# Editing a minibinder against a sensory rhodopsin transducer

The target is the sensory rhodopsin transducer from Terrabacteria group bacterium ANGP1, possibly just one domain of it: MHSEGALTWYIPDAYLPAGGSGPLVGHEAICVLNTSDERAHIEVDFYFEDREPHPGVAFSVGPRRTLHVRTDRPHMLGGFAVPRQVPYAMRVRASVPVVVQYSRMDVTQPNLTLMTCVAYAGR

The starting design is a 78-residue minibinder: SNSYYKASLEEVIEMLDANIDAIVEISPKRAKEKLEALFERMKSYMRGYGYSLEELEEFRKAFEEVAKKYGVYLELEV

Computed backbone of the complex, before any changes:
């Protein structure tokens, strides 16, 4: 069987900026691509500099689908509210190989900033 | 700061299938315990974001229905 993606991904630098003063709201997203024919079951652990991790935020991604999960929307994270303006990191584990991307939109300045990068694949 | 998006009840309920599906599959032997914990966390979140008692009751019913779809029978309280 030819495998695509990885079962574990790391996002070592995440930061949910302040909400901003305009109509756009600063946010971050975890984007999970499932290219397989099986439903992917995802578990996200949140790590912090100065407090215990928040483990086990879970969601599924259907076969041959993508899902974009916003870290500024607690309803997508099983009610977990990621604190704004607090550095954090994530480990993403999946039941089948997936590909993980992370993005941040910062609206705290008039020159809006968007950043995206592929997460670091584990072994 | 404190500018944030408050999801509609429909959006909150729409996410339940993905959340509950994953928990039941990842932890089948502890599914009931973990779903009860998830519900308590969701209830706390919804109270903190100002959802009404009626919205919490509607959410409870939807939560139980989705859990039943995945084979877990719950009796929850708002």
């Amino acid at each position: 069987m030819h495998s695509e993606g990885a079962l574990t991904w790391y996002i070592p630098d995440a930061y949910l900026p302040a909400g901003g003063s305009g109509p756009l709201v600063g946010h971050e997203a975890i984007c999970v691509l499932n290219t397989s024919d099986e439903r992917a079951h995802i578990e996200v652990d949140f790590y912090f500099e100065d407090r215990e991790p928040h483990p086990g935020v879970a969601f599924s991604v259907g076969p041959r689908r993508t899902l974009h999960v916003r870290t500024d929307r607690p309803h997508m994270l099983g009610g977990f509210a990621v604190p704004r303006q607090v550095p954090y990191a994530m480990r993403v584990r999946a039941s089948v190989p997936v590909v993980v991307q992370y993005s941040r939109m910062d609206v705290t300045q008039p020159n809006l900033t968007l950043m995206t990068c592929v997460a670091y694949a584990g072994r | 700061s404190n500018s944030y998006y408050k999801a509609s009840l429909e959006e909150v309920i729409e996410m339940l299938d993905a959340n509950i599906d994953a928990i039941v599959e990842i932890s089948p032997k502890r599914a009931k315990e973990k779903l009860e914990a998830l519900f308590e966390r969701m209830k706390s979140y919804m109270r903190g974001y100002g959802y009404s008692l009626e919205e919490l009751e509607e959410f409870r019913k939807a939560f139980e229905e989705v859990a039943k779809k995945y084979g877990v029978y719950l009796e929850l309280e708002v």

Binder helix 1 lies across strands carrying target H41, E43, A58, F59 and S60, beside target R39. Helices 1 and 2 also reach a helical patch at target P74, H75 and M76, while helix 2 covers the loop at target G78 and G79. Residues not marked as the target's belong to the binder.

All structures and binding changes here are computed predictions, not measurements.

## Trial 1: R41->I

R41, in helix 2, rests against target G79. With R41->I, the model suggests, the binder may well bind less avidly. Isoleucine still meets that glycine, so the contacts don't explain the drop.

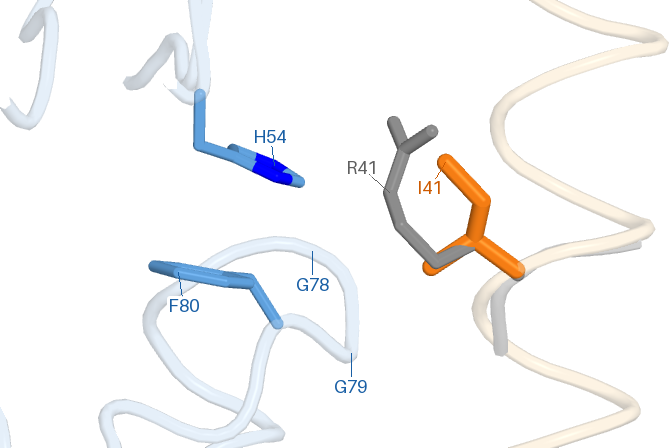
R41->I near target G78 and G79, with the old side chain gray, the new one orange and target residues blue. These views use one predicted model apiece and draw its polar contacts as dashes; the discussion ignores those that don't recur across predictions.

## Trial 2: S1->K, E11->Y, A22->L

S1 grazes target A18, G19 and R84. In helix 1, E11 brushes target H75, and A22 sits against target H41, A58 and F59. This variant is predicted to lose much of its affinity. No reliable bound arrangement emerges. Leucine may crowd the strands, but its effect isn't isolated.

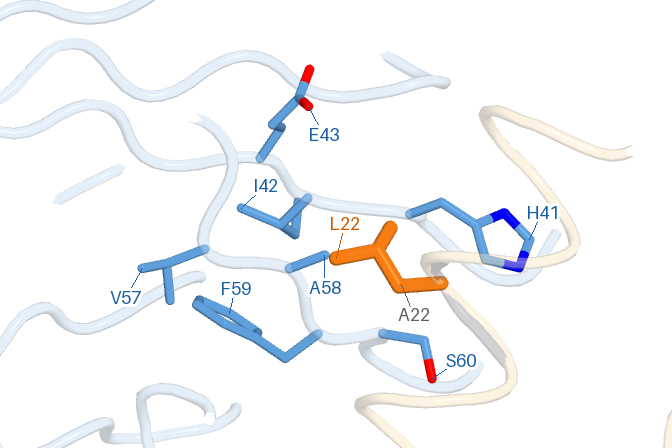
A22->L laid onto the parent's pose, near target H41, A58 and F59.

## Trial 3: E11->Y

This edit now comes alone, replacing the glutamate that skims target H75. Once it is made, the modelled binder binds more loosely. Tyrosine makes the same marginal contact, leaving the cause unclear.

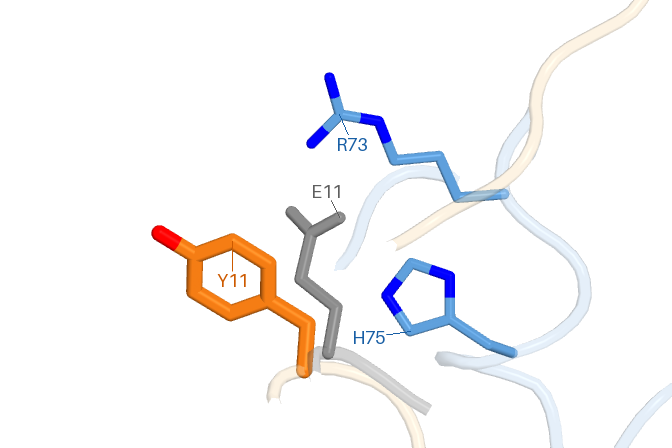
E11->Y beside target R73 and H75.

## Trial 4: A22->K

A22 points its methyl group toward target H41, A58 and F59. With A22->K in place, predicted engagement is far worse than for the parent sequence. The binder cannot be placed with confidence, probably because a long, charged side chain doesn't fit where alanine did.

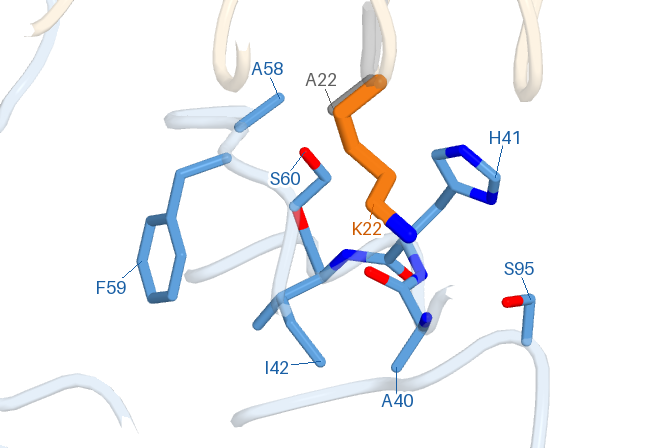
A22->K laid onto the parent's pose, near target H41, A58 and F59.

## Trial 5: A22->M, M42->Y, Y49->V

A22 faces the strands, while in helix 2, M42 covers target G78 and Y49 grazes target P74. Per the model, these edits probably lower affinity sharply.

M22 meets target H41 and A58 but not F59. Y42 hydrogen-bonds to the backbone of target H75, and V49 has no lasting contact. Y4 picks up target P74, A81 and V82, but V12 loses target H75, M15 loses target F59, and A18 loses its backbone hydrogen bond to target S60. Added bulk may be levering helix 1 away.

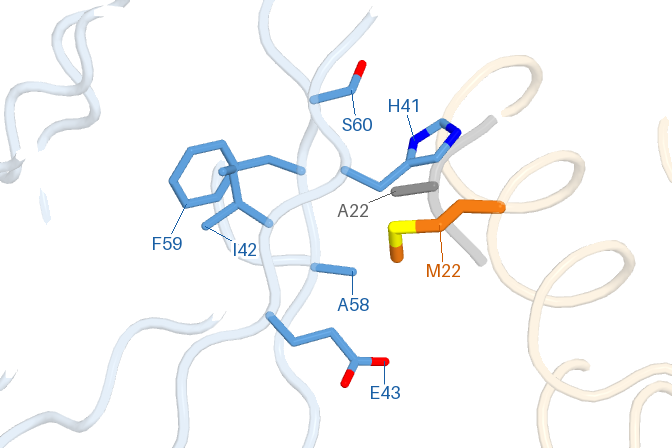
A22->M near target H41, A58 and F59.

## Trial 6: I23->W

I23, in helix 1, only just reaches target A58. With I23->W, the binder may well bind far less avidly, according to the prediction. There is no trustworthy pose to inspect, though the large indole could obstruct the helix's approach.

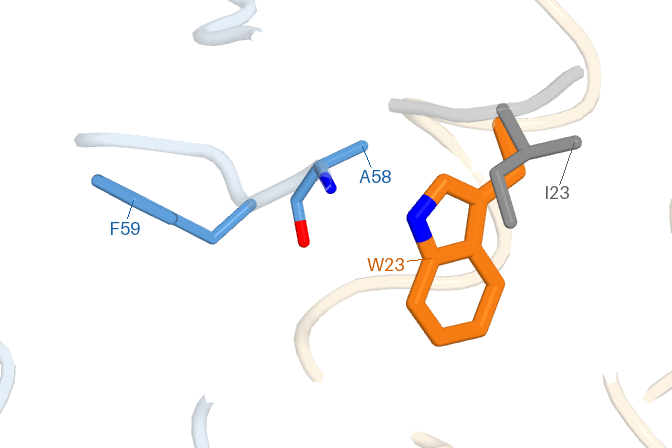
I23->W beside target A58 and F59.

## Trial 7: A18->I

A18, in helix 1, shares a backbone-to-backbone hydrogen bond with target S60. The A18->I variant is expected to gain affinity, and it becomes the parent sequence.

Isoleucine keeps that bond and nestles against target F59 and S60. Covering the aromatic ring with a branched hydrocarbon plausibly outweighs the contacts lost between M15 and target F59 and between A22 and target H41.

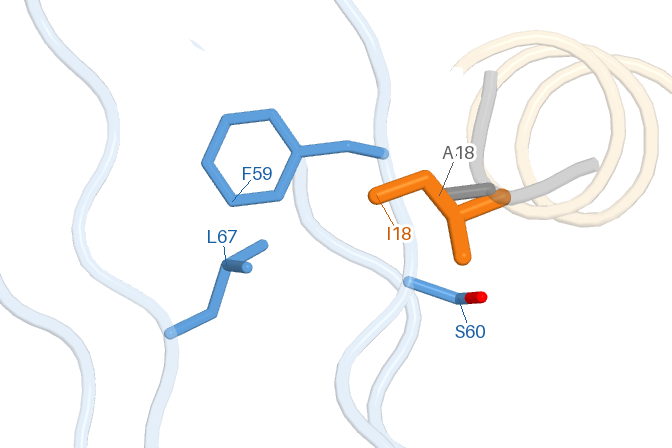
A18->I near target F59, S60 and L67.

## Trial 8: A7->S, D21->H, A22->M

Loop residue A7 touches target H75. D21, in helix 1, forms a salt bridge with target R39 and hydrogen bonds with target H41 and S60. A22 meets target A58 and F59. Once these edits are made, computed binding is much looser. No dependable pose remains. Bulk at 22 is again a suspect, although the other edits could contribute.

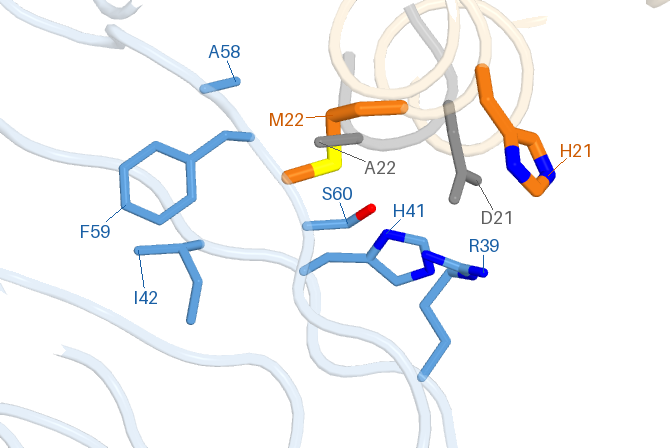
A22->M and D21->H near target R39, H41, F59 and S60.

## Trial 9: Y45->S

Y45, in helix 2, lies across target P74, H75 and G79. With Y45->S in place, the target is predicted to be engaged less well than by the parent sequence. Serine reaches only target G79. Y49 now leans on target P74, but apparently cannot replace the broad surface of the missing ring.

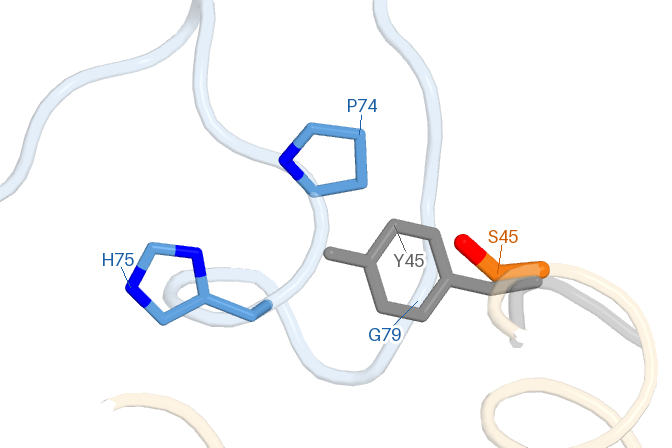
Y45->S beside target P74, H75 and G79.

## Trial 10: L53->E

L53, in helix 3, makes no persistent target contact. Per the model, L53->E probably does not alter affinity, and the parent sequence stays. Glutamate is also clear of the target, which likely explains the tolerance.

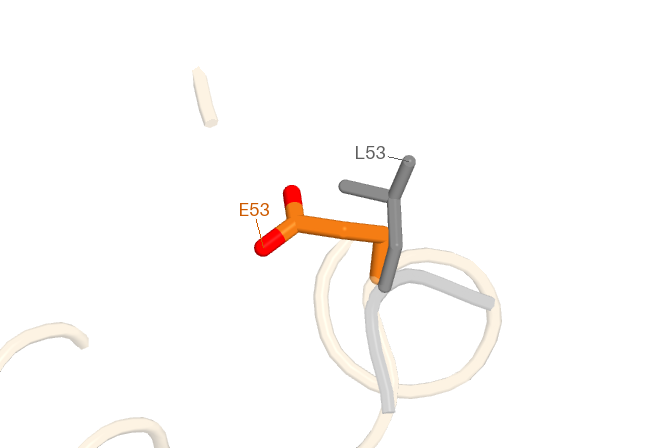
L53->E, with no target residue close enough to draw.

## Trial 11: Y4->N

Y4, in the N-terminal loop, brushes target R84. With Y4->N, the modelled binder may well bind much as before, and the edit is not kept. Asparagine grazes target V25, seemingly trading one marginal contact for another.

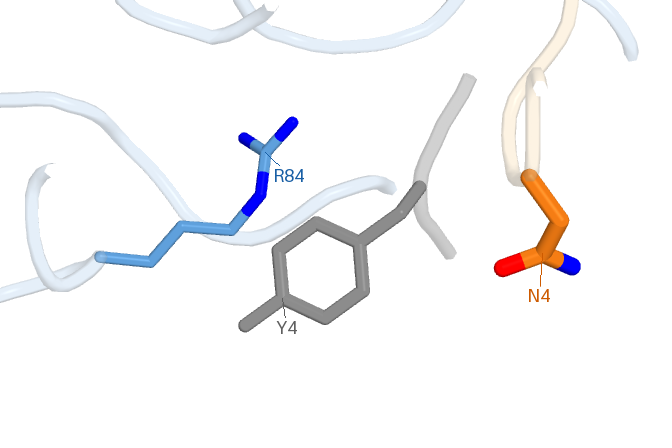
Y4->N near target R84.

## Trial 12: E11->D, I26->V, Y45->F

E11 skims target H75, I26 in helix 1 rests on target H41 and E43, and Y45 covers target P74, H75 and G79. The variant is predicted to lose a great deal of affinity.

D11 and F45 keep the same partners. V26 loses target H41, which A22 regains. Shortening residue 26 may matter, but these modest shifts don't explain so large a drop.

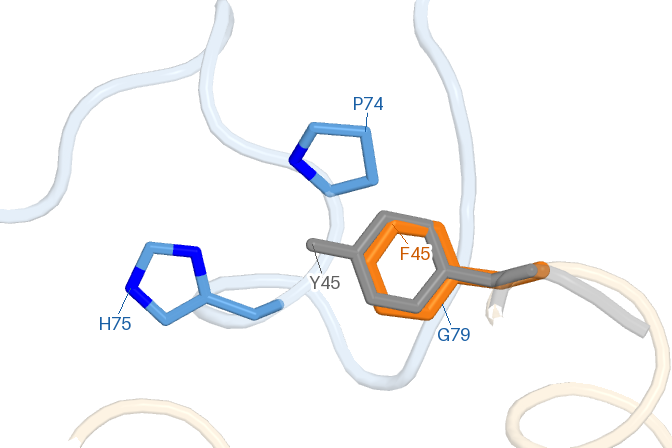
Y45->F beside target P74, H75 and G79.

## Trial 13: S3->P, I18->A, N19->Q

Loop residue S3 touches target G19, I18 covers target F59 and S60, and neighboring N19 hydrogen-bonds to the backbone of target A58. Once edited, the binder is expected to bind about as before, so the parent sequence stays.

P3 grazes target V25, A18 retains only its backbone bond, and M15 loses target H75. The longer Q19 bonds to the backbone of target H75. The accompanying edits may offset the missing isoleucine.

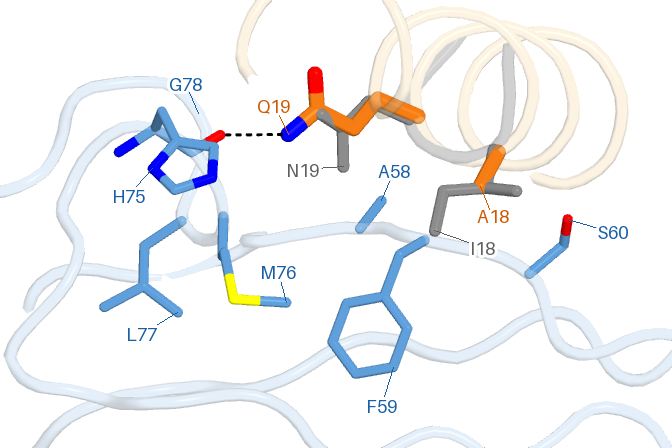
N19->Q and I18->A near target A58, F59, S60 and H75.

## Trial 14: D21->E

D21 pairs with target R39 and hydrogen-bonds to target H41 and S60. With D21->E in place, computed engagement roughly matches the parent sequence, which is retained. Glutamate keeps the hydrogen bonds without the salt bridge, suggesting that the bridge is dispensable.

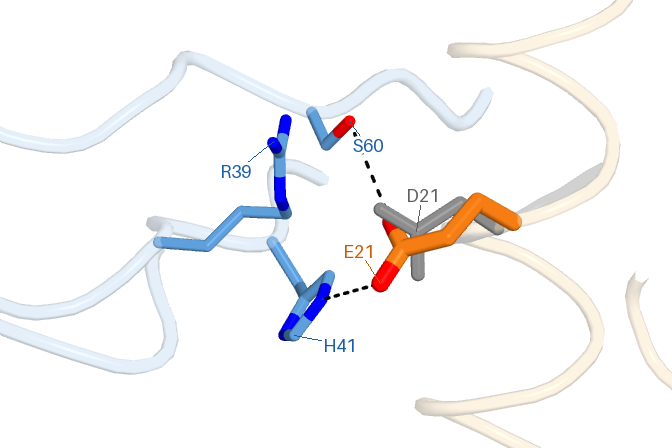
D21->E near target R39, H41 and S60.

## Trial 15: I18->L, N19->E, Y49->F

I18 lies against target F59 and S60, N19 bonds to target A58, and Y49 brushes target P74. Per the model, these edits probably leave affinity about unchanged, and none is kept.

L18 holds only the backbone bond, E19 bonds to the backbone of target G78, and F49 stays peripheral. Y4 gains contacts with target P74, A81 and V82, which might help balance the packing lost at 18.

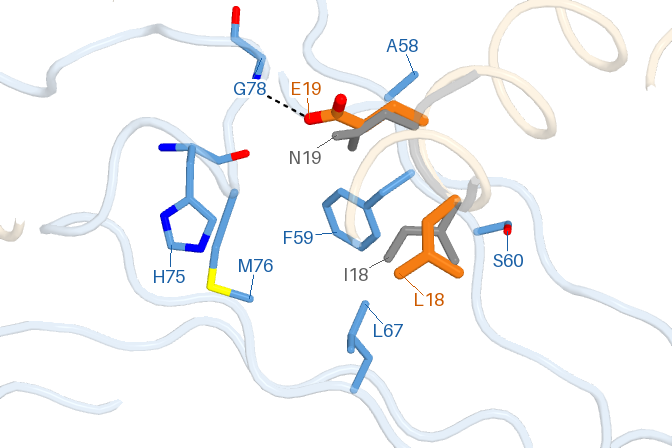
I18->L and N19->E near target A58, F59, S60 and G78.

## Trial 16: E25->R

E25, in helix 1, leans on target H41. With E25->R, predicted binding may well stay as it was, and the parent sequence stands. Arginine leans on the same histidine, so charge seems unimportant here.

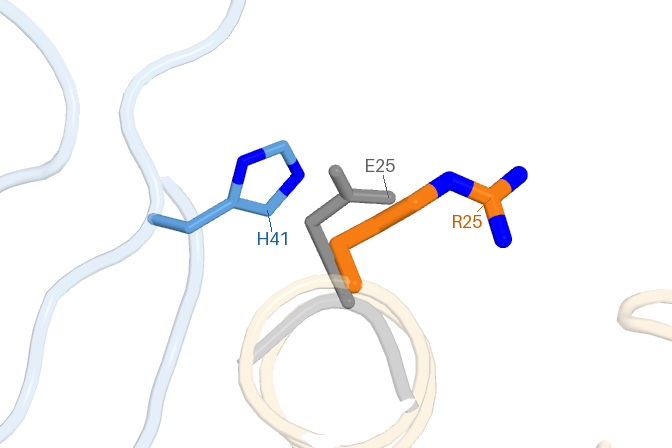
E25->R beside target H41.

## Trial 17: S3->D, N19->Q, E25->A

S3 touches target G19, N19 bonds to the backbone of target A58, and E25 meets target H41. This variant is predicted to gain affinity and becomes the parent sequence.

D3 has no stable contact, A25 still meets target H41, and M15 loses target H75. Q19 again bonds to the backbone of target H75. That link could help secure helix 1, but no single edit can take the credit.

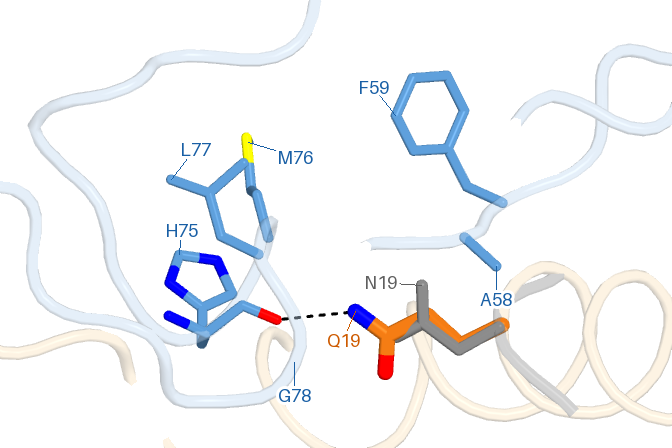
N19->Q near target A58, H75 and M76.

## Trial 18: A25->E

This edit restores glutamate where A25 touches target H41. Once it is made, the modelled binder binds about as before, and alanine stays. The histidine contact persists. The previous gain therefore probably owes more to S3->D, N19->Q or both.

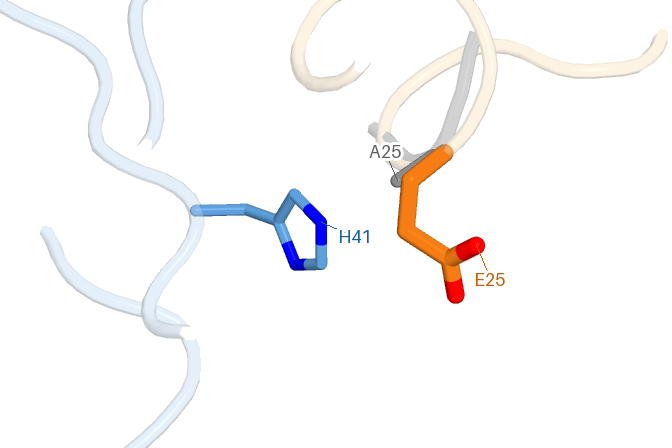
A25->E beside target H41.

## The final design and what the predictions favor

The best design carries S3->D, A18->I, N19->Q and E25->A: SNDYYKASLEEVIEMLDIQIDAIVAISPKRAKEKLEALFERMKSYMRGYGYSLEELEEFRKAFEEVAKKYGVYLELEV

It is predicted to bind better than the starting design, with a confidently modelled interface.

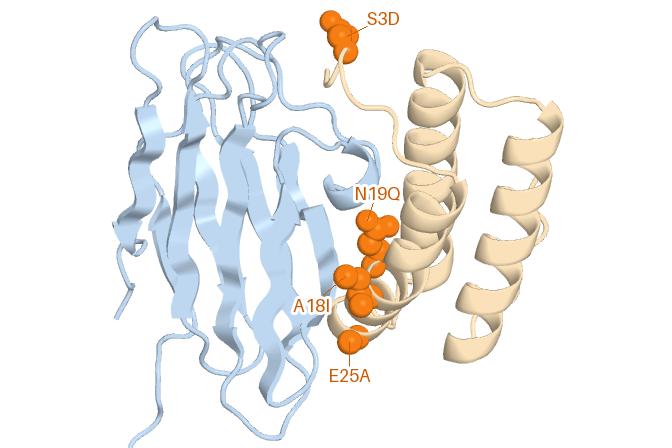
The final complex, with the target pale blue, the binder pale orange and side chains that differ from the start as orange spheres.

The predictions favor a helix 1 that sits close against the target's strands. Isoleucine at 18 covers target F59 and L67 while its backbone bonds to target S60. Position 21 accepts either acidic residue to hydrogen-bond with target H41 and S60. Glutamine at 19 reaches the backbone of target H75, and isoleucine at 26 spans target H41 and E43, though neither position was tested alone. On helix 2, tyrosine at 45 is favored over serine for covering target P74 and H75.

Keep alanine at 22, since every variant with something larger there was predicted to bind far worse. The predictions also disfavor tryptophan at 23, tyrosine at 11, isoleucine at 41, and the seemingly conservative combination of E11->D, I26->V and Y45->F. Positions 4, 25 and 53 tolerate the substitutions tried.